The target is a peptidylprolyl isomerase from Flavobacteriaceae.

Target sequence: MKKLFTIIVLFIGVTTYSQDPLLQNSNAKVEMEAKELTNQYTAKLSLTGEQQLLFEQKVAEFLISRNKIEAKYSGKEKLNKLYKLQKEETAEMNDILTRPQLEVYKRVKLKFQPLDEVKTE

Starting minibinder sequence: SKLIELLKELEKLVKKFIKKYPDIKKDLELMLFLIEFAIEDIKEGDDFFPGDVVTSYFKYFIEKYKDKMDKDDVDEMLDAIEEIEKENQ

Predicted starting complex, target first:
């Protein structure tokens, strides 16, 4: 009686927690990459605490978009779409960064976020 | 335009270096794609990304790989980049 209830509860709990482990892992990887990139940019741009928070959120948004491109496209077409995506990201950073910070951001962007090797497959 | 002509000159250099330096071919091919994307942006009237970003990346590449290239080749590439930077001002 008690052993059957314990097994059922564990079975239900495991199903709930394992409902979408691939999605949870993808979100955690994006959050970690966004934090690492923000730390690199903070050193180069002297980001304030508020800028770091807004910057990290924006980077995470664009990393999700990058993942979609890499899943759907390959070769030169993928690289062209990633190039245009990075231009869009740079344009949106104008709302977060000062003009001097944005100029440094542009100069280091392809060093920190290269088109061809930022992610493991 | 003159900027497109200068980018095409750099493209010729990069294609030559791809053949000469097979050990760094992958990075040279990425530079080639960036030149092509920059030319496309200039034709479309977009100026937020190609000048500063592309030439800054090329200087980073040269600093990273200059010890694997002939000094004359490094100097030739730097001269081409400087002409692009002058025109982009």
């Amino acid at each position: 009686m008690k052993k059957l209830f314990t097994i059922i509860v564990l079975f239900i709990g495991v199903t709930t927690y394992s409902q979408d482990p691939l999605l949870q892992n993808s979100n955690a990887k994006v959050e970690m990459e966004a934090k690492e990139l923000t730390n690199q940019y903070t050193a180069k741009l002297s980001l304030t605490g508020e800028q770091q928070l807004l910057f990290e959120q924006k980077v995470a948004e664009f990393l999700i978009s990058r993942n979609k491109i890499e899943a759907k496209y390959s070769g030169k077409e993928k690289l062209n779409k990633l190039y245009k995506l990075q231009k869009e990201e740079t344009a949106e950073m104008n709302d977060i960064l000062t003009r001097p910070q944005l100029e440094v951001y542009k100069r280091v962007k392809l060093k920190f976020q290269p088109l061809d090797e930022v992610k493991t497959e | 335009s003159k900027l497109i002509e200068l980018l095409k000159e750099l493209e010729k250099l990069v294609k030559k270096f791809i053949k000469k330096y097979p050990d760094i071919k992958k990075d040279l091919e990425l530079m080639l794609f960036l030149i092509e994307f920059a030319i496309e942006d200039i034709k479309e009237g977009d100026d937020f990304f190609p000048g500063d970003v592309v030439t800054s990346y090329f200087k980073y590449f040269i600093e990273k790989y200059k010890d694997k290239m002939d000094k004359d080749d490094v100097d030739e590439m730097l001269d081409a980049i400087e002409e692009i930077e002058k025109e982009n001002q």

All structures and changes in binding described here are computed predictions, with no measurement to confirm them.

## Variant 1

The binder receives Asp41→Glu and Tyr60→Phe. Asp41, in helix 2, hydrogen-bonds to target Tyr83 and forms a salt bridge with Lys87, while Tyr60, in helix 3, rests on target Lys111. Predicted binding is weaker, so the starting sequence remains the working design. No reliable pose emerges to show whether the longer acid or the missing hydroxyl is responsible.

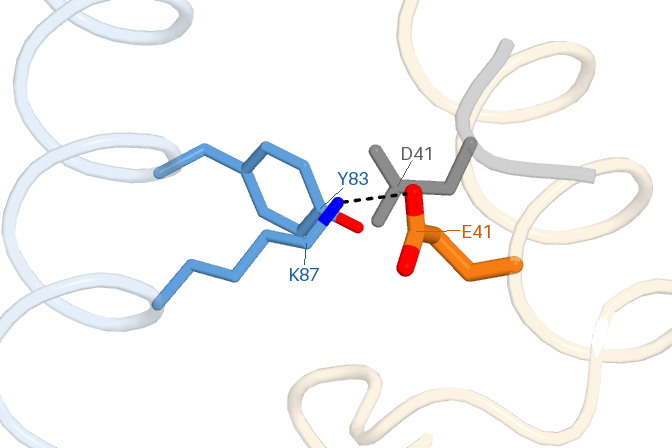
Asp41→Glu near Tyr83 and Lys87, with the old side chain gray, the new one orange and target residues blue. Throughout, dashed lines are the polar contacts of just the one model drawn; some don't hold up in repeat predictions, and the text doesn't count them.

## Variant 2

Val53→Asp puts a charge in helix 3 where valine touches target Leu110. The score is about level, and the mutation is not kept. The binder shifts and Asp53 pairs with target Lys109, a gain that may be offset by lost packing on target Leu110, Lys87 and Arg107.

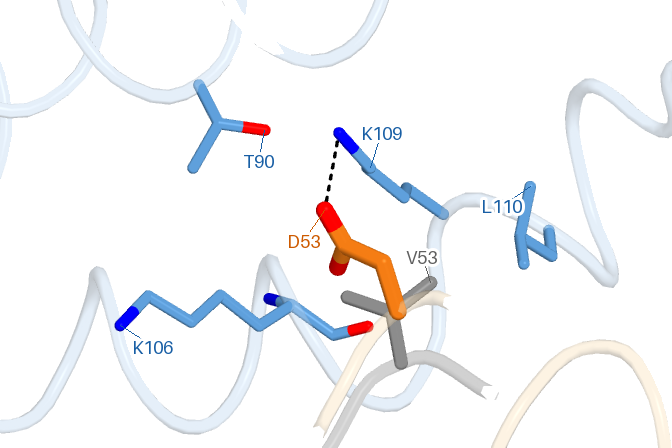
Val53→Asp with target Lys106, Lys109 and Leu110.

## Variant 3

Leu30→Lys and Phe49→Asn replace two hydrophobic residues. Leu30, in helix 2, touches target Leu115, and Phe49, in helix 3, lies against target Tyr83, Gln86, Lys87 and Lys109. Predicted binding hardly changes, and neither is retained. In a shifted pose, Lys30 meets target Leu79 and Asp116 and Asn49 has no lasting partner. Binder Phe48 takes over contact with target Lys87, perhaps compensating.

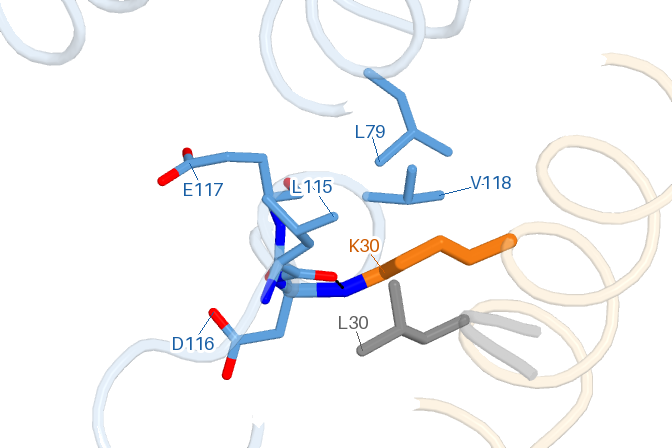
Leu30→Lys with target Leu79, Leu115 and Asp116.

## Variant 4

Ser56→Phe and Tyr57→Phe alter helix 3 neighbors that sit against target Arg107 and Leu110, respectively. The variant is inferior by the score and is dropped. Its placement is too uncertain to explain the loss.

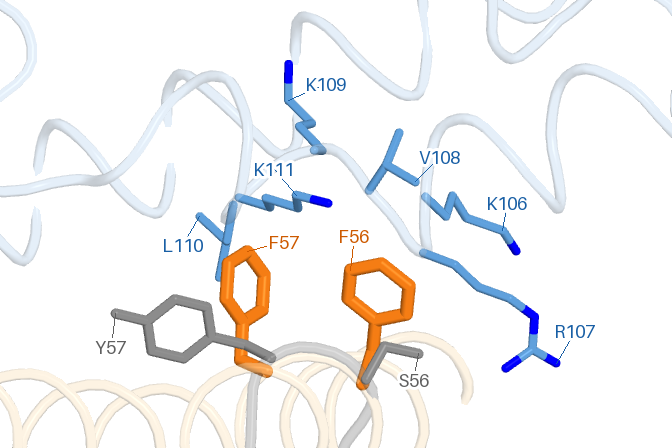
Ser56→Phe and Tyr57→Phe near target Arg107 and Leu110, overlaid on the earlier pose.

## Variant 5

Leu30→His, Asp41→Tyr and Val53→Trp put rings at positions that contact target Leu115, the Tyr83 and Lys87 pair, and Leu110, respectively. Weaker predicted binding leaves the working design unchanged. There is no dependable pose; losing the Asp41 salt bridge is one possible cause among several.

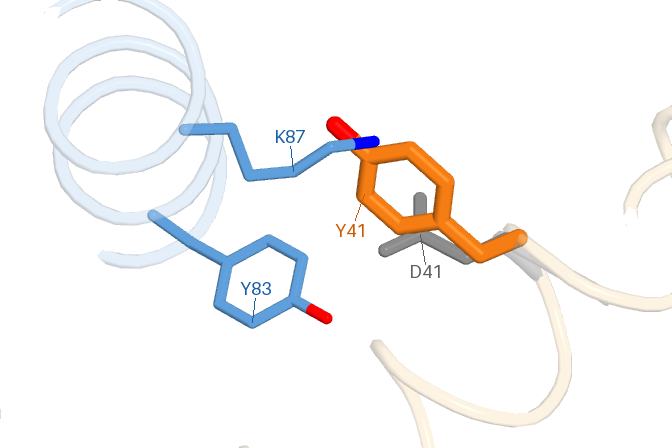
Asp41→Tyr near target Tyr83 and Lys87, overlaid on the earlier pose.

## Variant 6

Phe48→Thr changes a loop residue that grazes target Lys106, and Phe49→His changes the ring lying on target Tyr83, Gln86, Lys87 and Lys109. The score stays much the same, and both are set aside. The pose is uncertain, so the contacts offer no explanation.

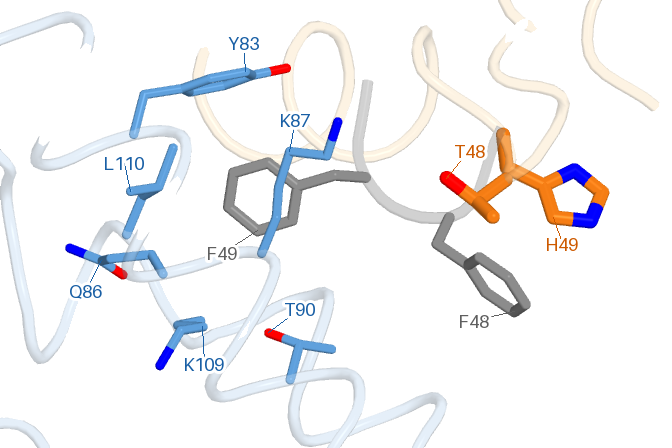
Phe48→Thr and Phe49→His near target Tyr83, Gln86 and Lys87, overlaid on the earlier pose.

## Variant 7

Leu30→Asn and Phe49→Glu make polar replacements for the leucine on target Leu115 and the ring beside target Tyr83. Predicted binding is far stronger, and this becomes the working design.

Asn30 touches target Leu79, and binder Ser56 gains a hydrogen bond to the backbone of target Lys106. Glu49 forms salt bridges with target Arg99 and Lys106, which plausibly outweigh its closeness to target Glu103. This comparison alone cannot divide the credit between the mutations.

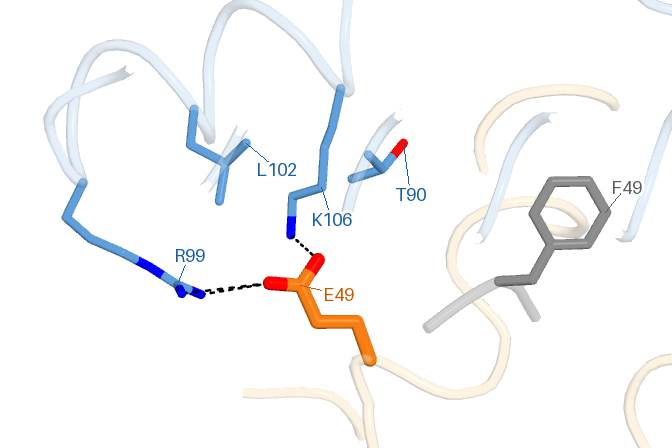
Phe49→Glu with target Arg99 and Lys106, the old binder overlaid on the new pose.

## Variant 8

Ala38→Leu, Tyr57→Val and Tyr65→Thr come together. Tyr57 contacts target Leu110 and Leu115, whereas Ala38 (helix 2) and Tyr65 (helix 3) only brush target Tyr83 and Val118, respectively. By the score the variant is far inferior, and it is discarded. Removing the Tyr57 ring may cost hydrophobic contact, but no trustworthy pose supports that guess.

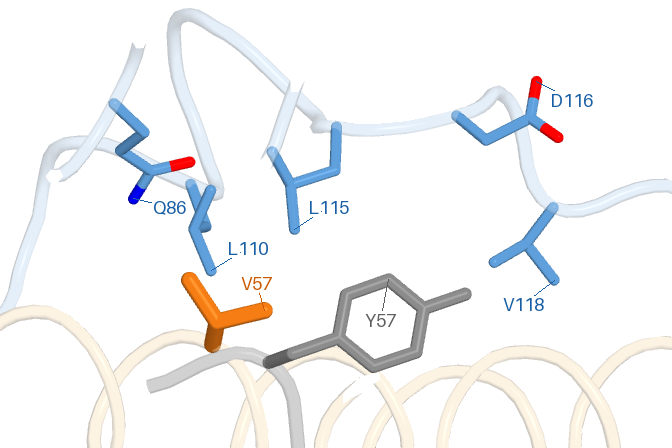
Tyr57→Val near target Leu110 and Leu115, overlaid on the earlier pose.

## Variant 9

Glu49→Phe restores the original ring in place of the acid that pairs with target Arg99 and Lys106. Predicted binding is much weaker, so Glu49 stays. Phe49 finds no stable contact, and binder Phe48 leaves target Ala91. The salt bridges seem to be surrendered for nothing, and Asn30 alone does not sustain the earlier gain.

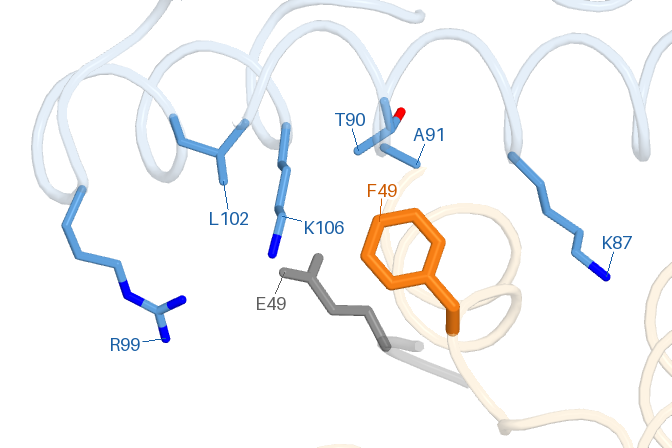
Glu49→Phe with target Ala91, Arg99 and Lys106.

## Variant 10

Glu49→Phe again removes the salt bridges to target Arg99 and Lys106, this time alongside Val53→Phe. In the working design, Val53 touches target Tyr83 and Lys87. The pair is superior by the score, and both are carried forward.

Phe49 settles against target Tyr83, Gln86, Lys87 and Thr90, and Phe53 spans target Tyr83, Leu110 and Leu115. Only Phe53 distinguishes this from variant 9. Its ring probably fills a hydrophobic patch that valine cannot cover, supporting a pose in which Phe49 is useful.

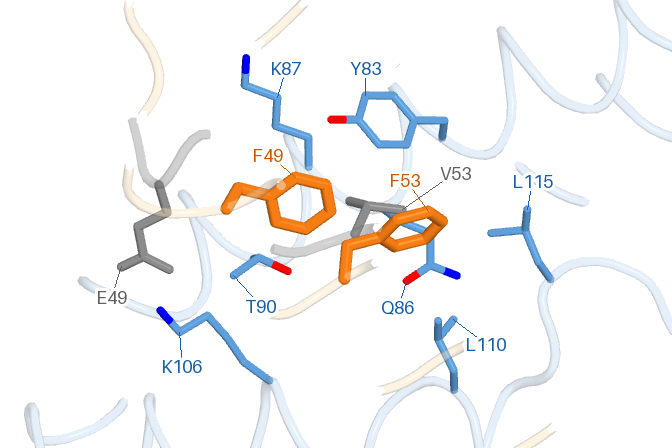
Glu49→Phe and Val53→Phe with target Tyr83, Lys87, Leu110 and Leu115.

## Variant 11

Lys59→Glu reverses the charge of a helix 3 residue with no regular target partner. Predicted binding strengthens, and Glu59 joins the working design. It forms a salt bridge with target Arg107, and binder Phe33 regains contact with target Leu79. Offering an acid to this basic stretch of the target is the likely benefit.

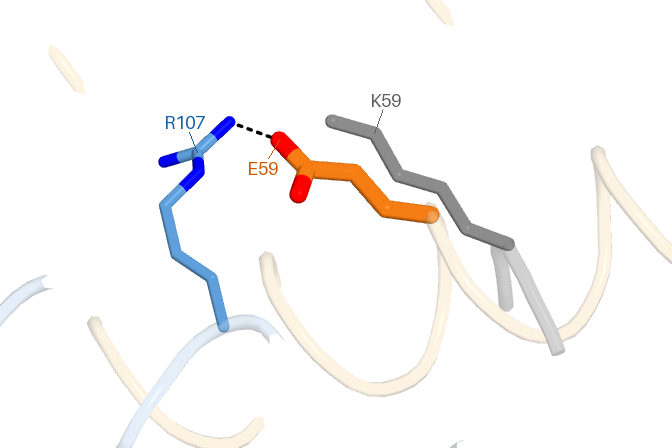
Lys59→Glu with target Arg107.

## Variant 12

This variant combines Asp27→Pro and Phe33→Tyr in helix 2 with Ser56→Phe. Asp27 touches target Val118, Phe33 lies on target Lys76 and Leu79, and Ser56 hydrogen-bonds to the backbone of target Lys106. The result is superior by the score, and all three are kept.

Pro27 has no consistent contact, Tyr33 keeps the old partners, and binder Tyr60 gains a hydrogen bond to target Asp116. Phe56 lies against target Lys106 and Arg107, whose long side chains can support a ring. That may help, though Phe56 also appears in the inferior variant 4 and is never tested alone.

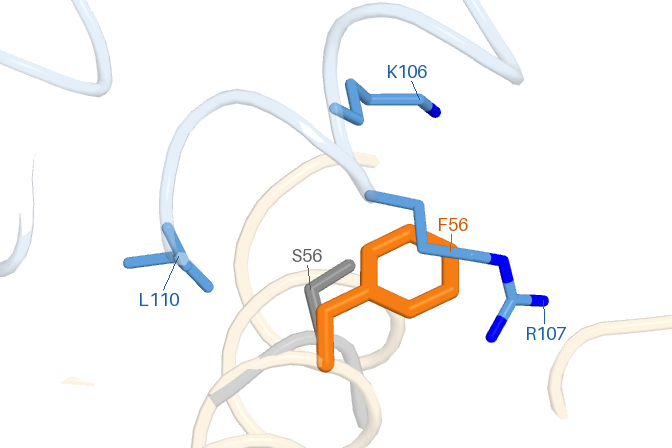
Ser56→Phe with target Lys106, Arg107 and Leu110.

## Variant 13

The mutations are Asp23→Glu, Lys26→Gln and Phe48→Glu. Loop residues Asp23 and Phe48 have no settled target contact at this stage, and Lys26, in helix 2, just reaches target Thr120. With stronger predicted binding, the variant becomes the working design.

Glu23 stays free and Glu48 only skims target Lys106, but Gln26 hydrogen-bonds to target Thr120 and the Val118 backbone. Binder Asn30 also gains hydrogen bonds to the backbone of target Leu115, Asp116 and Val118. Amides can both donate and accept hydrogen bonds, so this pair may secure the target's C-terminal loop, although no mutation's share is isolated.

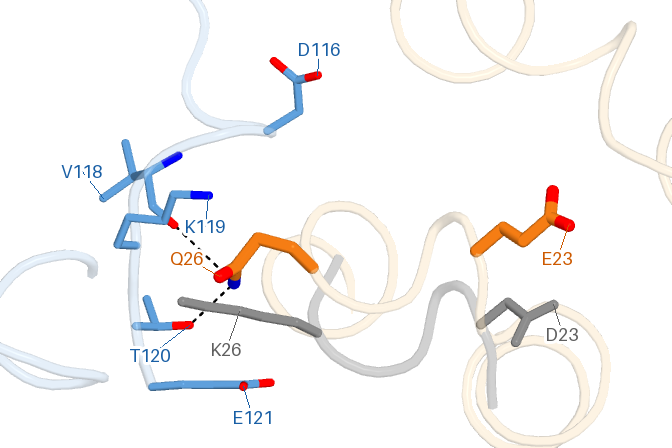
Lys26→Gln and Asp23→Glu with target Asp116, Val118 and Thr120.

## Variant 14

Asn30→Tyr replaces the amide that touches target Leu79 and hydrogen-bonds to Leu115, Asp116, Val118 and Thr120 in the target loop. Predicted binding is far weaker, and Asn30 is retained. Tyr30 rests on target Leu79 and Leu115 but makes none of those bonds, and binder Gln26 loses target Thr120. Hydrophobic contact apparently cannot replace this network once it has formed.

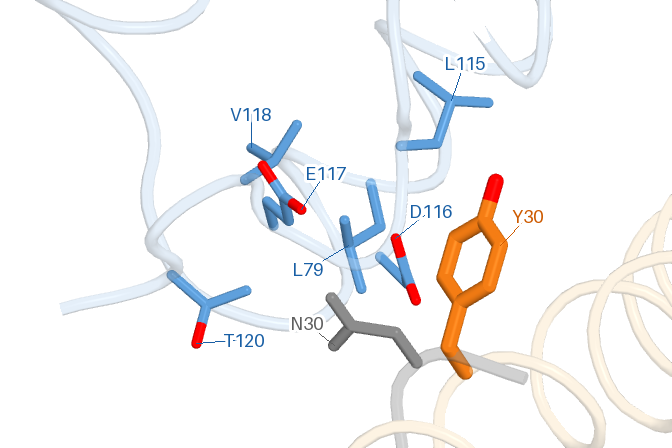
Asn30→Tyr with target Leu79, Leu115, Asp116, Val118 and Thr120.

## Variant 15

Lys8→Glu, in helix 1, accompanies Glu29→Gln and Leu34→Ile in helix 2. Lys8 has no target partner, Glu29 grazes target Glu121, and Leu34 contacts target Leu79, Tyr83 and Leu115. The score barely moves, and none is adopted. Glu8 and Gln29 remain peripheral, and Ile34 keeps only target Leu115, suggesting some tolerance for reduced packing here.

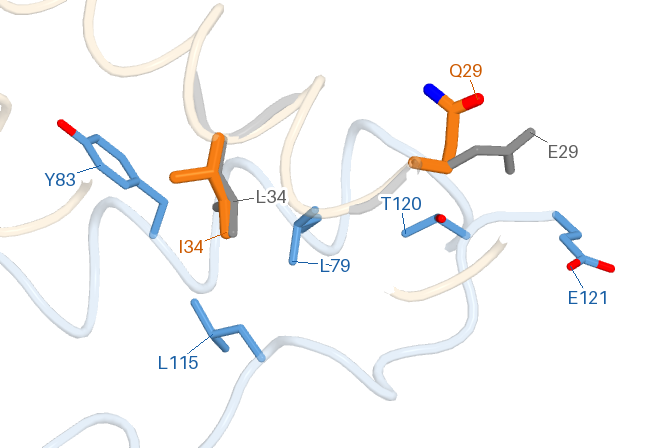
Leu34→Ile and Glu29→Gln with target Leu79, Tyr83, Leu115 and Glu121.

## Variant 16

Pro27→Asp is paired with Phe53→Asn. Pro27 now sits against target Asp116, while Phe53 covers target Tyr83, Leu110 and Leu115. The variant is far inferior by the score and is not kept.

Asp27 lies near the like-charged target Glu117, Asn53 reaches only target Tyr83, and binder Gln26 and Asn30 lose some of their loop hydrogen bonds. Repulsion and lost hydrophobic cover could both contribute, despite a new salt bridge from binder Asp47 to target Lys87.

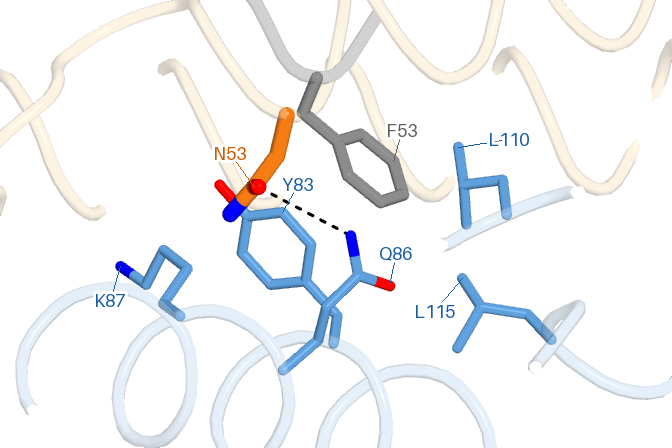
Phe53→Asn with target Tyr83, Leu110 and Leu115.

## Variant 17

Lys25→Leu changes a helix 2 residue without a stable target contact, and Asp41→Tyr removes the acid that engages target Tyr83 and Lys87. Much weaker predicted binding rules the pair out. No reliable pose is available, but all three variants that replace Asp41 are inferior, hinting that this short acid matters, though each carries other mutations.

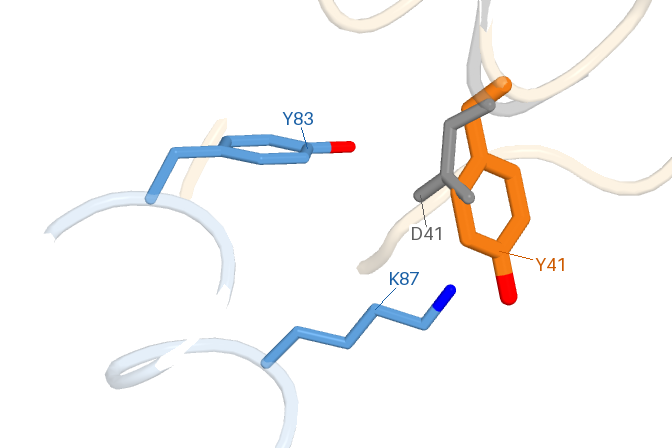
Asp41→Tyr near target Tyr83 and Lys87, overlaid on the earlier pose.

## Variant 18

Glu11→Leu alters a helix 1 residue with no target partner, and Tyr57→Phe takes the hydroxyl off a ring touching target Leu115 and Asp116. Predicted binding is essentially unchanged, as is the working design. Leu11 stays out of contact, while Phe57 keeps both partners and adds target Leu110. The hydroxyl seems dispensable in this background.

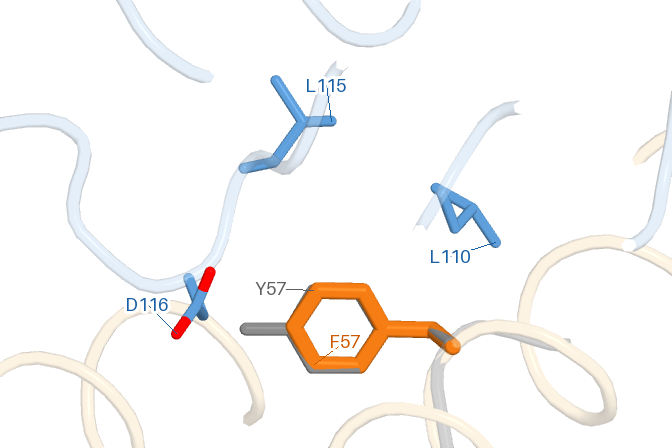
Tyr57→Phe with target Leu110, Leu115 and Asp116.

## Variant 19

Gln26→Thr, Phe37→Met and Phe53→Tyr all change interface residues. Gln26 hydrogen-bonds to target Val118 and Thr120, Phe37 in helix 2 contacts target Lys76, Leu79, Asn80 and Tyr83, and Phe53 covers target Tyr83, Leu110 and Leu115. By the score this is far inferior, and it is dropped.

Thr26 merely rests on target Lys119, and Met37 no longer reaches target Lys76. Tyr53 contacts target Tyr83 and Gln86 but neither leucine, and binder Asn30 loses most of its hydrogen bonds. Weakened loop bonding and reduced hydrophobic cover are both plausible causes.

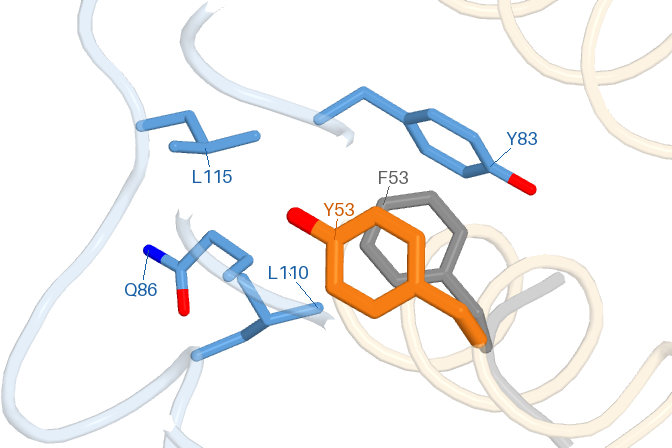
Phe53→Tyr with target Tyr83, Gln86, Leu110 and Leu115.

## Final design

Variant 13 is the best overall, with far stronger predicted binding than the start and a confidently modelled interface. It carries Asp23→Glu, Lys26→Gln, Asp27→Pro, Leu30→Asn, Phe33→Tyr, Phe48→Glu, Val53→Phe, Ser56→Phe and Lys59→Glu.

Final sequence: SKLIELLKELEKLVKKFIKKYPEIKQPLENMLYLIEFAIEDIKEGDDEFPGDFVTFYFEYFIEKYKDKMDKDDVDEMLDAIEEIEKENQ

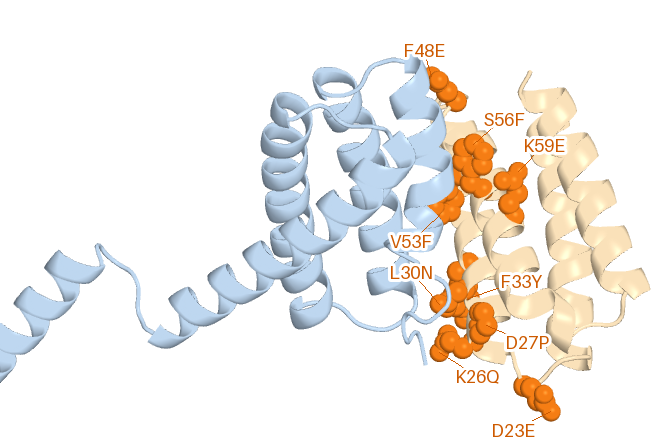
The final complex, with the target pale blue, the binder pale orange and side chains that differ from the start as orange spheres.

## What the predictions favor

The predictions favor a hydrophobic, largely aromatic face on binder helices 2 and 3. Tyr33, Leu34 and Phe37 cover target Leu79 and its surroundings, while Phe53 spans target Tyr83, Leu110 and Leu115, with rings at 56, 57 and 60 alongside. Position 49 depends on context: glutamate is preferred with Val53, while phenylalanine works with Phe53.

Around this face, the models favor acids opposite the target's basic residues. Binder Glu59 with target Arg107 has the most direct support, and binder Asp41 with target Lys87 also appears worth preserving. The target's C-terminal loop, from Leu115 to Thr120, is best served by the hydrogen-bonding amides of binder Gln26 and Asn30.

The predictions argue against a bulky ring at binder position 30. Less certainly, since these mutations come with others, they disfavor replacing Asp41, shrinking Tyr57, swapping Phe53 for a more polar residue, or placing an acid at position 27 near target Glu117.